# Reshaping a nanobody against a bacterial GIY-YIG nuclease family protein

The surface covered by the starting nanobody was largely helical, with an exposed hydrophobic patch beside positively charged side chains. It belonged to the target, a bacterial GIY-YIG nuclease family protein. Every structure and every verdict on binding here was computed rather than measured.

Target sequence: MSSSTPARTRAEQKRQYREQPRQAGIYLIRNTVSGKLLLGSSMNLHGPLNRHRFMLSIGAHPNRALQDDWRRLGPDAFEFTVAEVVTPQDEEAGPHEDELWLLEQVWIERTSPFGERGYNLHPRIRDA

Starting nanobody: EVQLVESGGGLVQAGGSLRLSCVASGILVRDHNLAWYRQPPGNERDWVATIYEDFTKYADSVKGRFTVSRDNAKNTLYLQMNSLEPEDTATYYCWDVDDDIWGQGTLVTVSS

Structure prediction before any mutation:
């Protein structure tokens, strides 16, 4: 379900709580015209994709290069995808923040989402 | 579990003021991107205002009249609405953008 601007109905909200387990993983926002990427990670994947889409839609995204390209190219030029979901080593415990951090480093290495290749400014050390 | 509960809606005369509250649980309002939306009768929800860290932004239709703020000690998001017009009549919702969780809404009716 898209959460860009419309609010969900009461029934949709109840169903979403029951049917959307927390998923940790890596997401990508790809500028399909330039090929530039924004790479991120989250312990709850559906949240940050909504946040990015929302902030871009109101002209308030803190990543200025991404916001500028969004304004110039329009929302249809961008793809929001889940790149990989963390597979926890202990299914009963669920994903661990250390597992997510390691997966993020792997994806950063693969994609180098900096400079001309992307919107990431510098790898940030995660508090974990 | 994240929950947001709006309050403070009611009937107010045009030109009047009203303050809406959104009490949060399961998150700290200081750490989250939060927004106000409104749904006029028979229409879709429209964005009103956003607060995140030191950043605020407003829809053009409410700029200068509405102020979003928060009280971290009470874990509450506020929307101060001044110079209300009949076109501001709507159900107002708060939204935790980061968790994609909406409150139940509070009705504001502005009479002419």
């Amino acid at each position: 379900m898209s959460s860009s601007t419309p609010a969900r109905t009461r029934a949709e909200q109840k169903r979403q709580y029951r049917e959307q387990p927390r998923q940790a993983g890596i997401y990508l926002i790809r500028n399909t015209v330039s090929g530039k990427l924004l790479l991120g990670s989250s312990m709850n994947l559906h949240g940050p994709l909504n946040r990015h889409r929302f902030m871009l839609s109101i002209g308030a995204h803190p990543n200025r290069a991404l916001q500028d390209d969004w304004r110039r190219l329009g929302p249809d030029a961008f793809e929001f995808t889940v790149a990989e979901v963390v597979t926890p080593q202990d299914e009963e415990a669920g994903p661990h923040e250390d597992e997510l951090w390691l997966l993020e480093q792997v994806w950063i290495e693969r994609t180098s989402p900096f400079g001309e290749r992307g919107y990431n400014l510098h790898p940030r050390i995660r508090d974990a | 579990e994240v929950q947001l509960v709006e309050s403070g809606g009611g009937l107010v005369q045009a030109g009047g003021s009203l303050r809406l509250s959104c009490v949060a649980s399961g998150i700290l309002v200081r750490d989250h991107n939060l927004a106000w939306y409104r749904q006029p009768p028979g229409n879709e929800r429209d964005w009103v205002a956003t607060i995140y860290e030191d950043f605020t932004k407003y829809a053009d239709s409410v700029k200068g009249r509405f102020t979003v703020s928060r009280d971290n000690a009470k874990n509450t998001l506020y929307l101060q609405m001044n110079s209300l017009e009949p076109e501001d009549t709507a159900t107002y919702y708060c939204w935790d953008v980061d968790d994609d969780i909406w409150g139940q809404g509070t009705l504001v009716t502005v009479s002419s």

Numbering runs sequentially along each chain, without an antibody scheme. Initially, binder Ala35, Tyr37, Trp47, Thr50, Trp95 and Val97 surrounded target Phe54, while binder Phe55 lay against target Met55 and Ala60. In CDR3, the binder's third recognition loop, Asp98 and Asp100 formed salt bridges with target Arg51 and Arg8, respectively. Each mutant was built from, and compared with, the best design so far.

## Val97Met and Asp100Gln

Binding was evaluated for valine 97 to methionine with aspartate 100 to glutamine, which was predicted to hurt it greatly. Val97 had rested against target Arg51 and Phe54; Asp100, besides its salt bridge, had hydrogen-bonded to target Ser3 and contacted Asn50. Methionine is longer than valine and glutamine is uncharged, so crowding or lost attraction may have contributed. The mutant could not be placed reliably, leaving its contacts unknown.

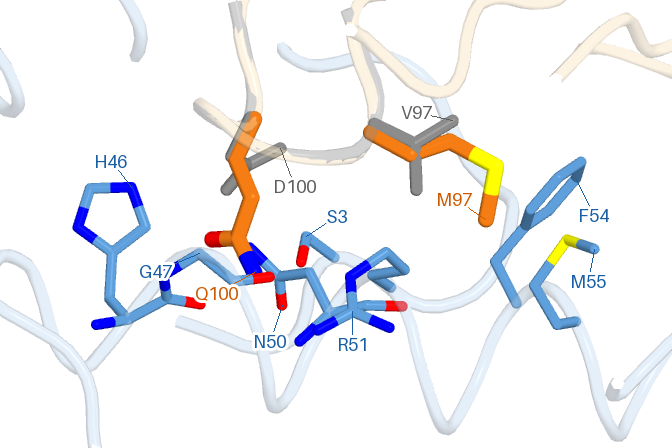
Val97Met and Asp100Gln overlaid on the earlier pose near target Ser3, Arg51 and Phe54, with old side chains gray, new ones orange and target residues blue. Only one of the repeated predictions is pictured each time, with dashes for its possible hydrogen bonds; a bond that most other predictions lack is treated as absent in the text.

## Val97Thr and Asp99Glu

Valine 97 to threonine with aspartate 99 to glutamate was predicted to be highly unfavorable for binding. No dependable pose emerged. Threonine keeps valine's shape but introduces a hydroxyl, which may have suited target Phe54 poorly. Neighboring Asp99 had held no lasting target contact.

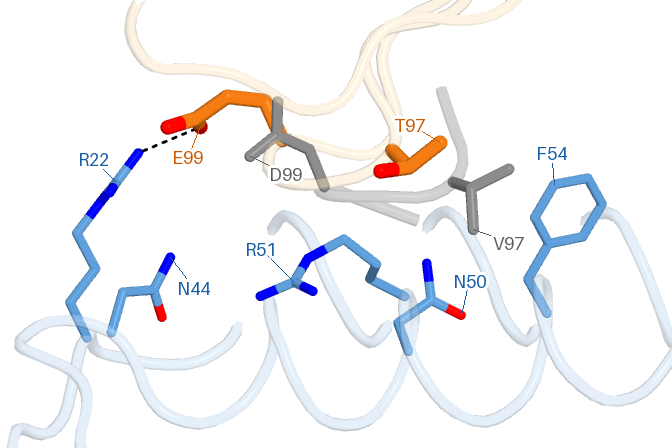
Val97Thr and Asp99Glu with target Arg22, Arg51 and Phe54.

## Thr50Arg and Lys57Gly

The mutant with threonine 50 to arginine and lysine 57 to glycine, modelled with the target, was seemingly a much weaker binder. In CDR2, Thr50 had nestled against target Phe54 and Ile58, while Lys57 only grazed target residues 58 to 60. The pose was uncertain, but a long, charged arginine was plausibly a poor match for that hydrophobic patch.

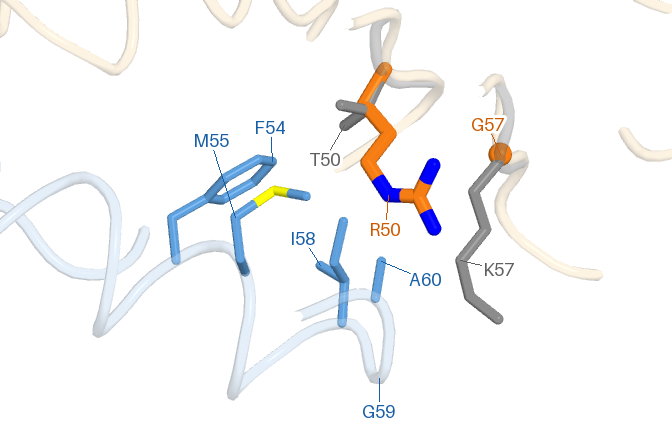
Thr50Arg and Lys57Gly overlaid on the earlier pose near target Phe54, Ile58 and Ala60.

## Val97Arg and Asp100Ser

Our model suggested that valine 97 to arginine with aspartate 100 to serine severely hindered recognition of the target. No reliable complex was obtained. The mutations added positive charge where Val97 had met target Arg51 and removed the acidic partner of target Arg8, both potentially costly on this basic surface.

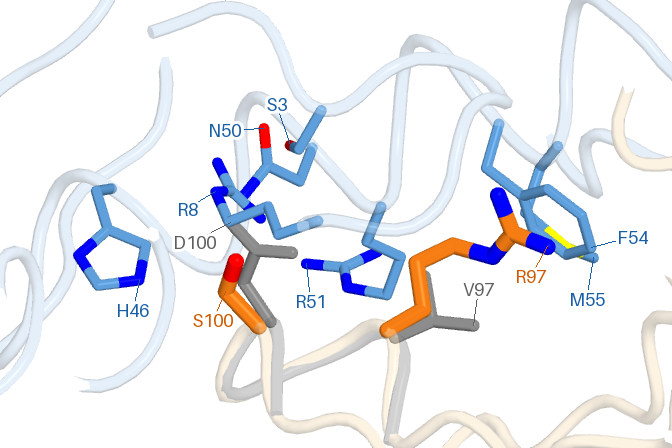
Val97Arg and Asp100Ser overlaid on the earlier pose near target Arg8, Arg51 and Phe54.

## Asn33Phe and Val97Phe

Asparagine 33 to phenylalanine with valine 97 to phenylalanine probably impaired binding, according to the prediction. Asn33, in CDR1, had brushed target Arg51, Phe54 and Met55, close to Val97. Two added rings may have overfilled this shared space, although the pose was too uncertain to show it.

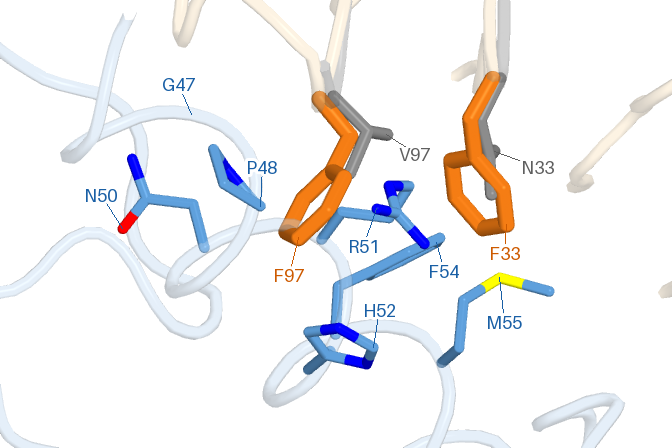
Asn33Phe and Val97Phe overlaid on the earlier pose near target Arg51, Phe54 and Met55.

## Asp98Tyr and Asp99Tyr

Predicted binding under aspartate 98 to tyrosine and aspartate 99 to tyrosine was impaired. The mutant had no trustworthy placement. Tyrosine cannot reproduce Asp98's salt bridge with target Arg51, a likely cost, and the pair also made CDR3 bulkier and less acidic.

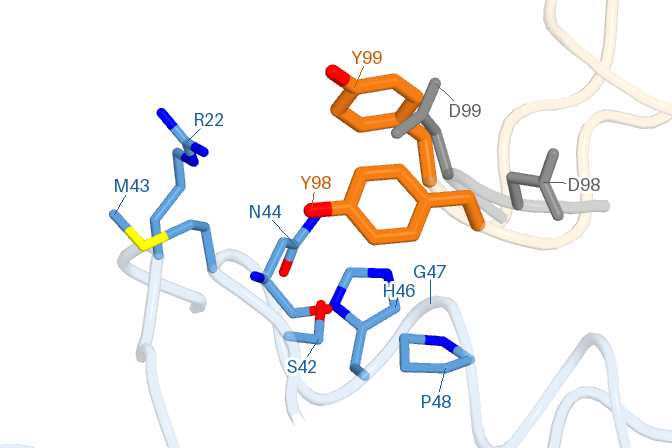
Asp98Tyr and Asp99Tyr overlaid on the earlier pose near target Arg22, His46 and Gly47.

## His32Tyr and Val97Gly

Binding was evaluated for histidine 32 to tyrosine with valine 97 to glycine, which was predicted to hurt it badly. His32, in CDR1, had no consistent target partner. Glycine removed the side chain that had met target Arg51 and Phe54 and may have loosened CDR3, but the new arrangement remained unresolved.

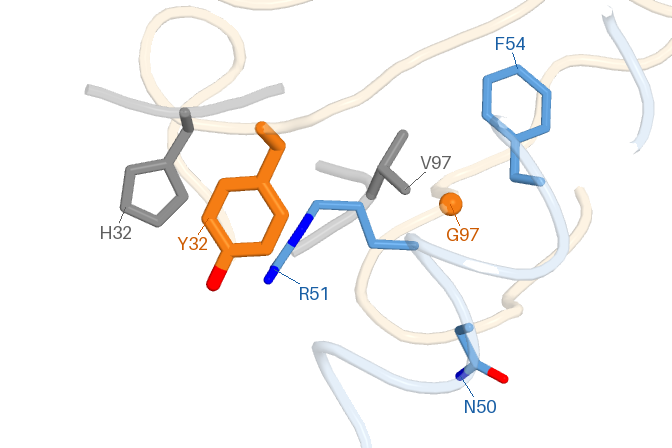
His32Tyr and Val97Gly with target Asn50, Arg51 and Phe54.

## Lys57Tyr and Val97Thr

Lysine 57 to tyrosine with valine 97 to threonine was computed to be unfavorable for binding, though less so than the earlier threonine mutant. Again no pose was dependable. Lys57 had been peripheral, and the recurrence of Thr97 hinted that matching valine's shape beside target Phe54 was insufficient.

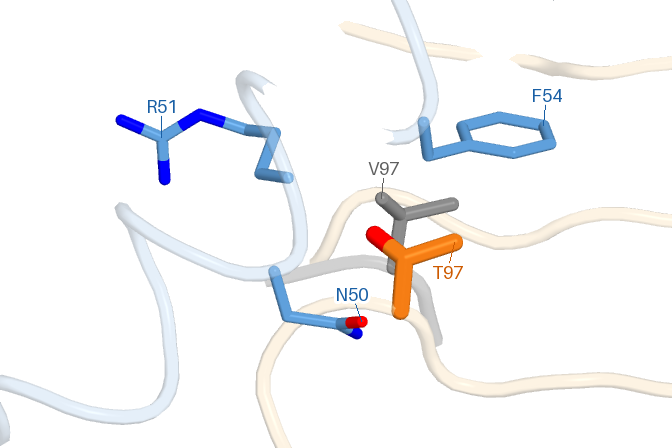
Val97Thr with target Asn50, Arg51 and Phe54.

## Val97Leu and Asp100Leu

The mutant with valine 97 to leucine and aspartate 100 to leucine was seemingly a far weaker binder when modelled. Its placement was uncertain. Leucine preserved hydrophobicity beside target Phe54 but changed the branching, and at position 100 it could not replace the polar bonds to target Ser3 and Arg8.

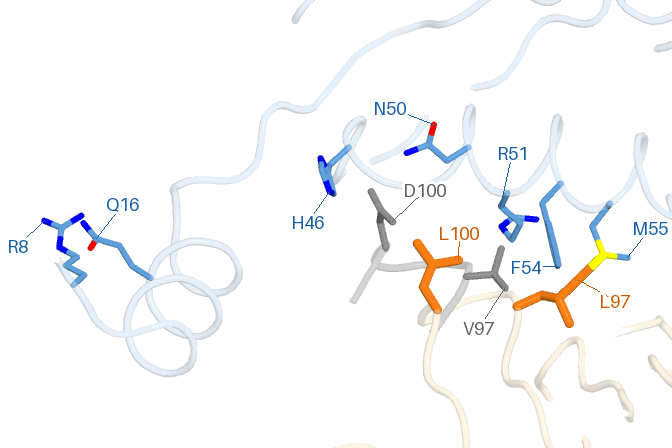
Val97Leu and Asp100Leu with target Arg8, Asn50 and Phe54.

## Asn33Arg and Asp98Asn

Our model suggested that asparagine 33 to arginine with aspartate 98 to asparagine greatly hindered recognition. Both original residues had adjoined target Arg51, and the mutations neutralized its salt-bridge partner while adding a positive charge nearby. Repulsion was a reasonable inference, though no reliable pose supported it.

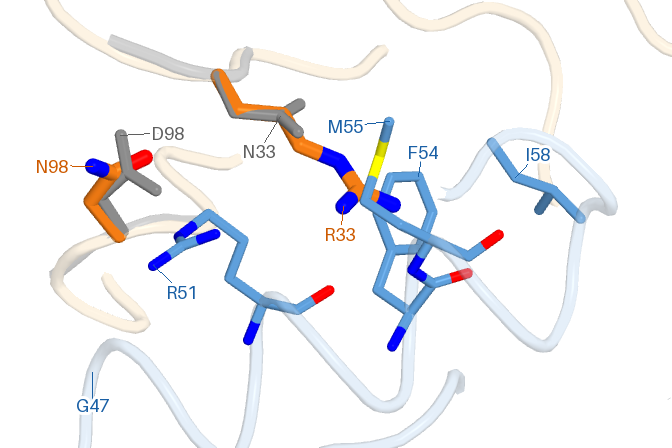
Asn33Arg and Asp98Asn overlaid on the earlier pose near target Arg51, Phe54 and Met55.

## Asn33Asp and Asp99Ser

Asparagine 33 to aspartate with aspartate 99 to serine probably made little difference to predicted binding. Asp33 turned a glancing contact into a salt bridge with target Arg51, and Ser99 brushed target Tyr17. As the pose shifted, binder Tyr52 gained target Met55, but binder Ala35 left Phe54 and binder Phe55 left Ala60. Gains and losses may have cancelled, and the starting design was retained.

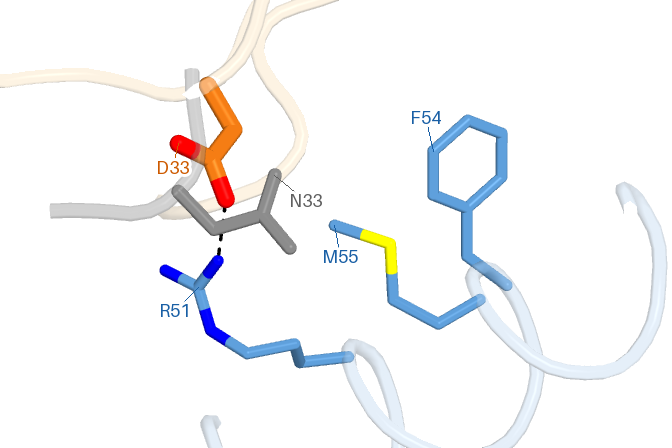
Asn33Asp with target Arg51, Phe54 and Met55.

## Asn33Leu and Val97Leu

Predicted binding under asparagine 33 to leucine and valine 97 to leucine was impaired. Both positions had faced target Arg51 and Phe54, where extra hydrophobic bulk could either fill space or crowd it. Without a credible pose, the two contributions could not be separated.

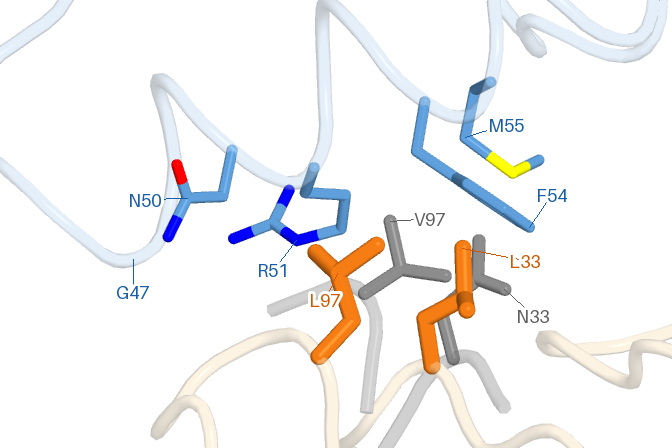
Asn33Leu and Val97Leu with target Arg51, Phe54 and Met55.

## Leu28Phe and Asn33Leu

Binding was evaluated for leucine 28 to phenylalanine with asparagine 33 to leucine, which was predicted to help it. Leu33 packed against target Arg51, Phe54 and Met55, which asparagine had only skimmed, plausibly completing the hydrophobic cluster. Position 28, also in CDR1, had no stable target contact before or after. The pose shifted, bringing binder Lys57 against target Ile58 and binder Val97 against target Asn50.

Leu33 had now accompanied both a loss and a gain, which cast suspicion on Leu97 in the preceding mutant without excluding a role for Phe28. Both mutations were carried forward.

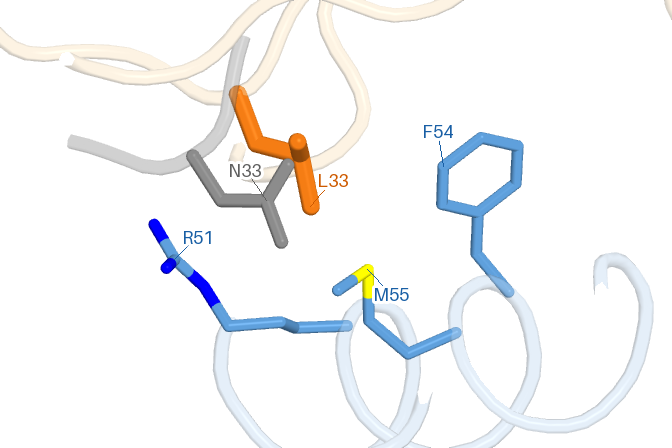
Asn33Leu with target Arg51, Phe54 and Met55.

## Tyr52Trp and Val97Gly

Tyrosine 52 to tryptophan with valine 97 to glycine was predicted to be unfavorable for binding. In a shifted pose, the larger CDR2 ring kept target Arg51 and added Met55 and Pro62. However, Val97's packing on target Asn50 and Phe54 and its backbone hydrogen bond to Asn50 gave way to faint glycine contacts with Asn50 and Arg51. Binder Ala35 also left Phe54. These central losses apparently outweighed the tryptophan's reach.

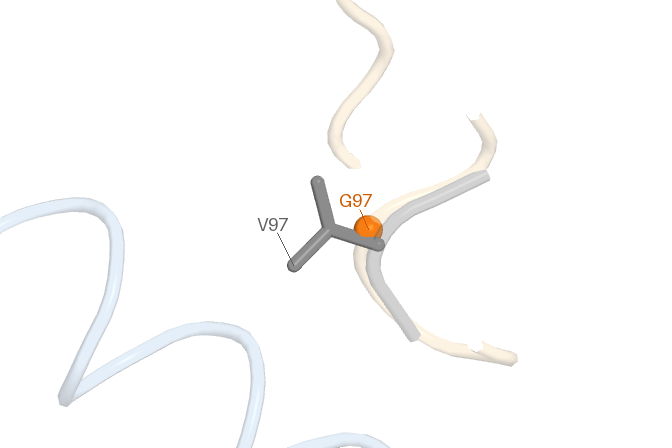
Val97Gly with the earlier binder overlaid on the new pose and no target residue near enough to draw.

## Ala35Tyr and Asp99Glu

The mutant with alanine 35 to tyrosine and aspartate 99 to glutamate was seemingly a much weaker binder in the model. Ala35, in CDR1, had sat directly against target Phe54, whereas Asp99 only grazed target His46. Tyrosine may have occupied the space Phe54 needed, but no pose was reliable, and Glu99 could not be cleared.

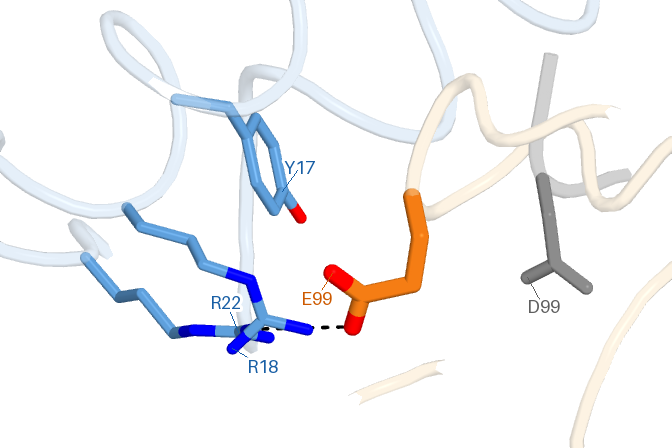
Asp99Glu with target Tyr17, Arg18 and Arg22.

## Asp31Tyr and Asp100Glu

Our model suggested that aspartate 31 to tyrosine with aspartate 100 to glutamate enhanced recognition. In the best design so far, Asp100 only brushed target His46 and Asn50; the longer glutamate kept its charge and packed against Asn50. Tyr31, in CDR1, lightly touched target Arg51, where aspartate had lacked any regular partner.

Binder Asp98 gained packing on target Gly47 and Arg51 and a backbone hydrogen bond to Asn50. Binder Ala35 and Trp95 lost target Phe54, and Thr50 lost target Ile58, but closer seating of CDR3 may have compensated. Both mutations were kept.

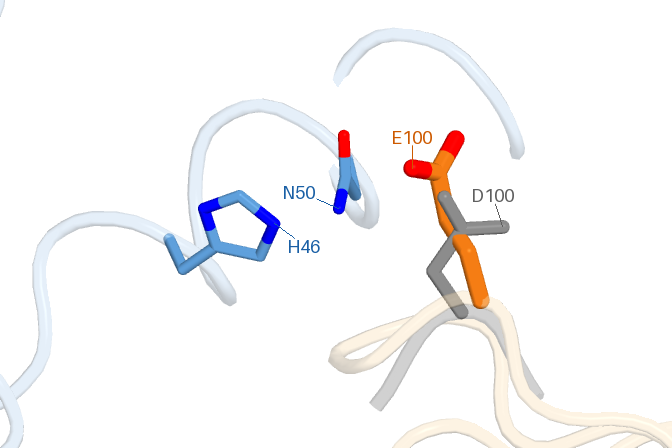
Asp100Glu with target His46 and Asn50.

## Arg30Glu and Glu53Lys

Arginine 30 to glutamate with glutamate 53 to lysine probably improved binding, by the model's prediction. Arg30, in CDR1, had lacked a steady partner, whereas Glu30 packed against target Lys14 and formed a salt bridge with it. Binder Phe28 now settled against target Arg10, Gln13 and Lys14. Reversing the charge plausibly let CDR1 approach this basic helix. Position 53, in CDR2, held no lasting contact in either form, so its share was unknown. Both mutations were carried forward.

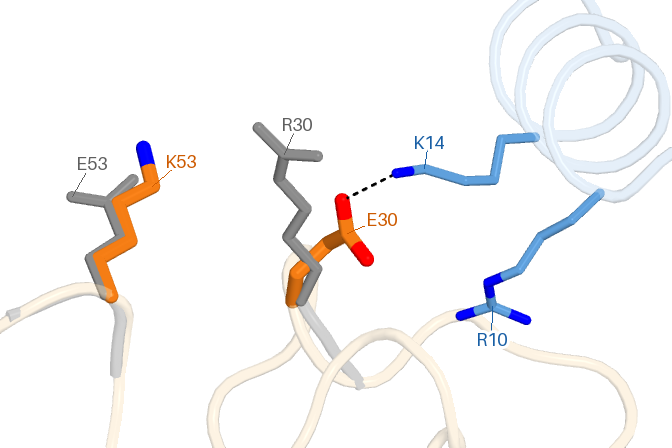
Arg30Glu and Glu53Lys with target Arg10 and Lys14, the earlier binder overlaid on the new pose.

## Phe28Ala and Glu30Tyr

Predicted binding under phenylalanine 28 to alanine and glutamate 30 to tyrosine was impaired. Phe28 had covered target Arg10, Gln13, Lys14 and Tyr17, and Glu30 had paired with Lys14; neither replacement maintained a contact. The pose shifted, and binder Tyr31 lost its packing on target Tyr17 and Arg18 and its hydrogen bond to Arg18. The ring and the charge had apparently anchored CDR1 between them.

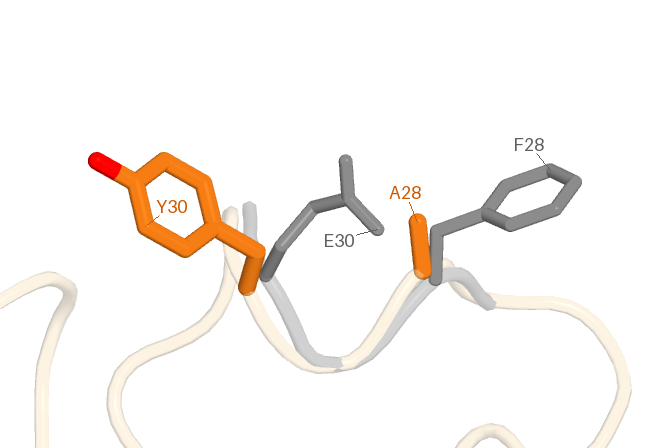
Phe28Ala and Glu30Tyr with the earlier binder overlaid on the new pose and no target residue near enough to draw.

## What the predictions favored

The best design overall carried Phe28, Glu30, Tyr31, Leu33, Lys53 and Glu100. It was predicted to bind far better than the starting nanobody, with moderate confidence in its interface.

Final nanobody: EVQLVESGGGLVQAGGSLRLSCVASGIFVEYHLLAWYRQPPGNERDWVATIYKDFTKYADSVKGRFTVSRDNAKNTLYLQMNSLEPEDTATYYCWDVDDEIWGQGTLVTVSS

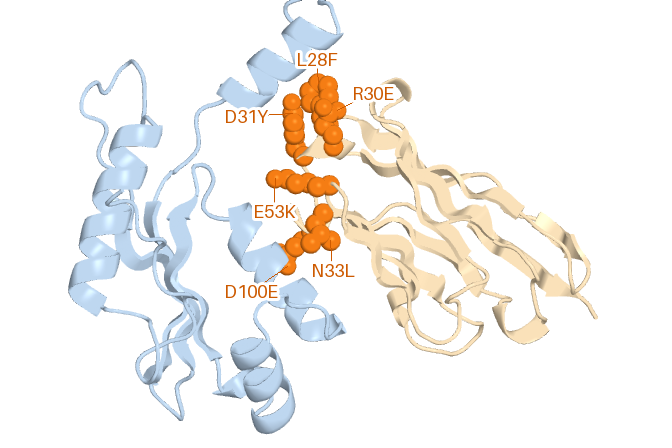
The final complex, with the target pale blue, the binder pale orange and the changed side chains as orange spheres.

The predictions favored a snug, mostly hydrophobic enclosure for target Phe54, supplied by binder Leu33, Ala35, Tyr37, Trp47, Thr50 and Val97. Every mutant that replaced Val97 fared worse, as did those with tyrosine at 35 or arginine at 50, although each carried a second mutation.

Around that center, the predictions favored acidic and aromatic partners. Binder Asp98 formed a salt bridge with target Arg51, binder Tyr52 hydrogen-bonded to the same arginine, and binder Glu100 lay against target Asn50. On the target helix spanning Arg10 to Arg18, binder Phe28 and Tyr31 provided broad rings, Glu30 paired with Lys14, and His32 hydrogen-bonded to Tyr17.

The modelled results argued for leaving room for target Phe54 and keeping valine at 97, leucine at 33, rings at 28 and 31, and acids at 30, 98 and 100. They argued against placing arginine beside target Arg51 or stripping away the negative charges that faced this basic surface.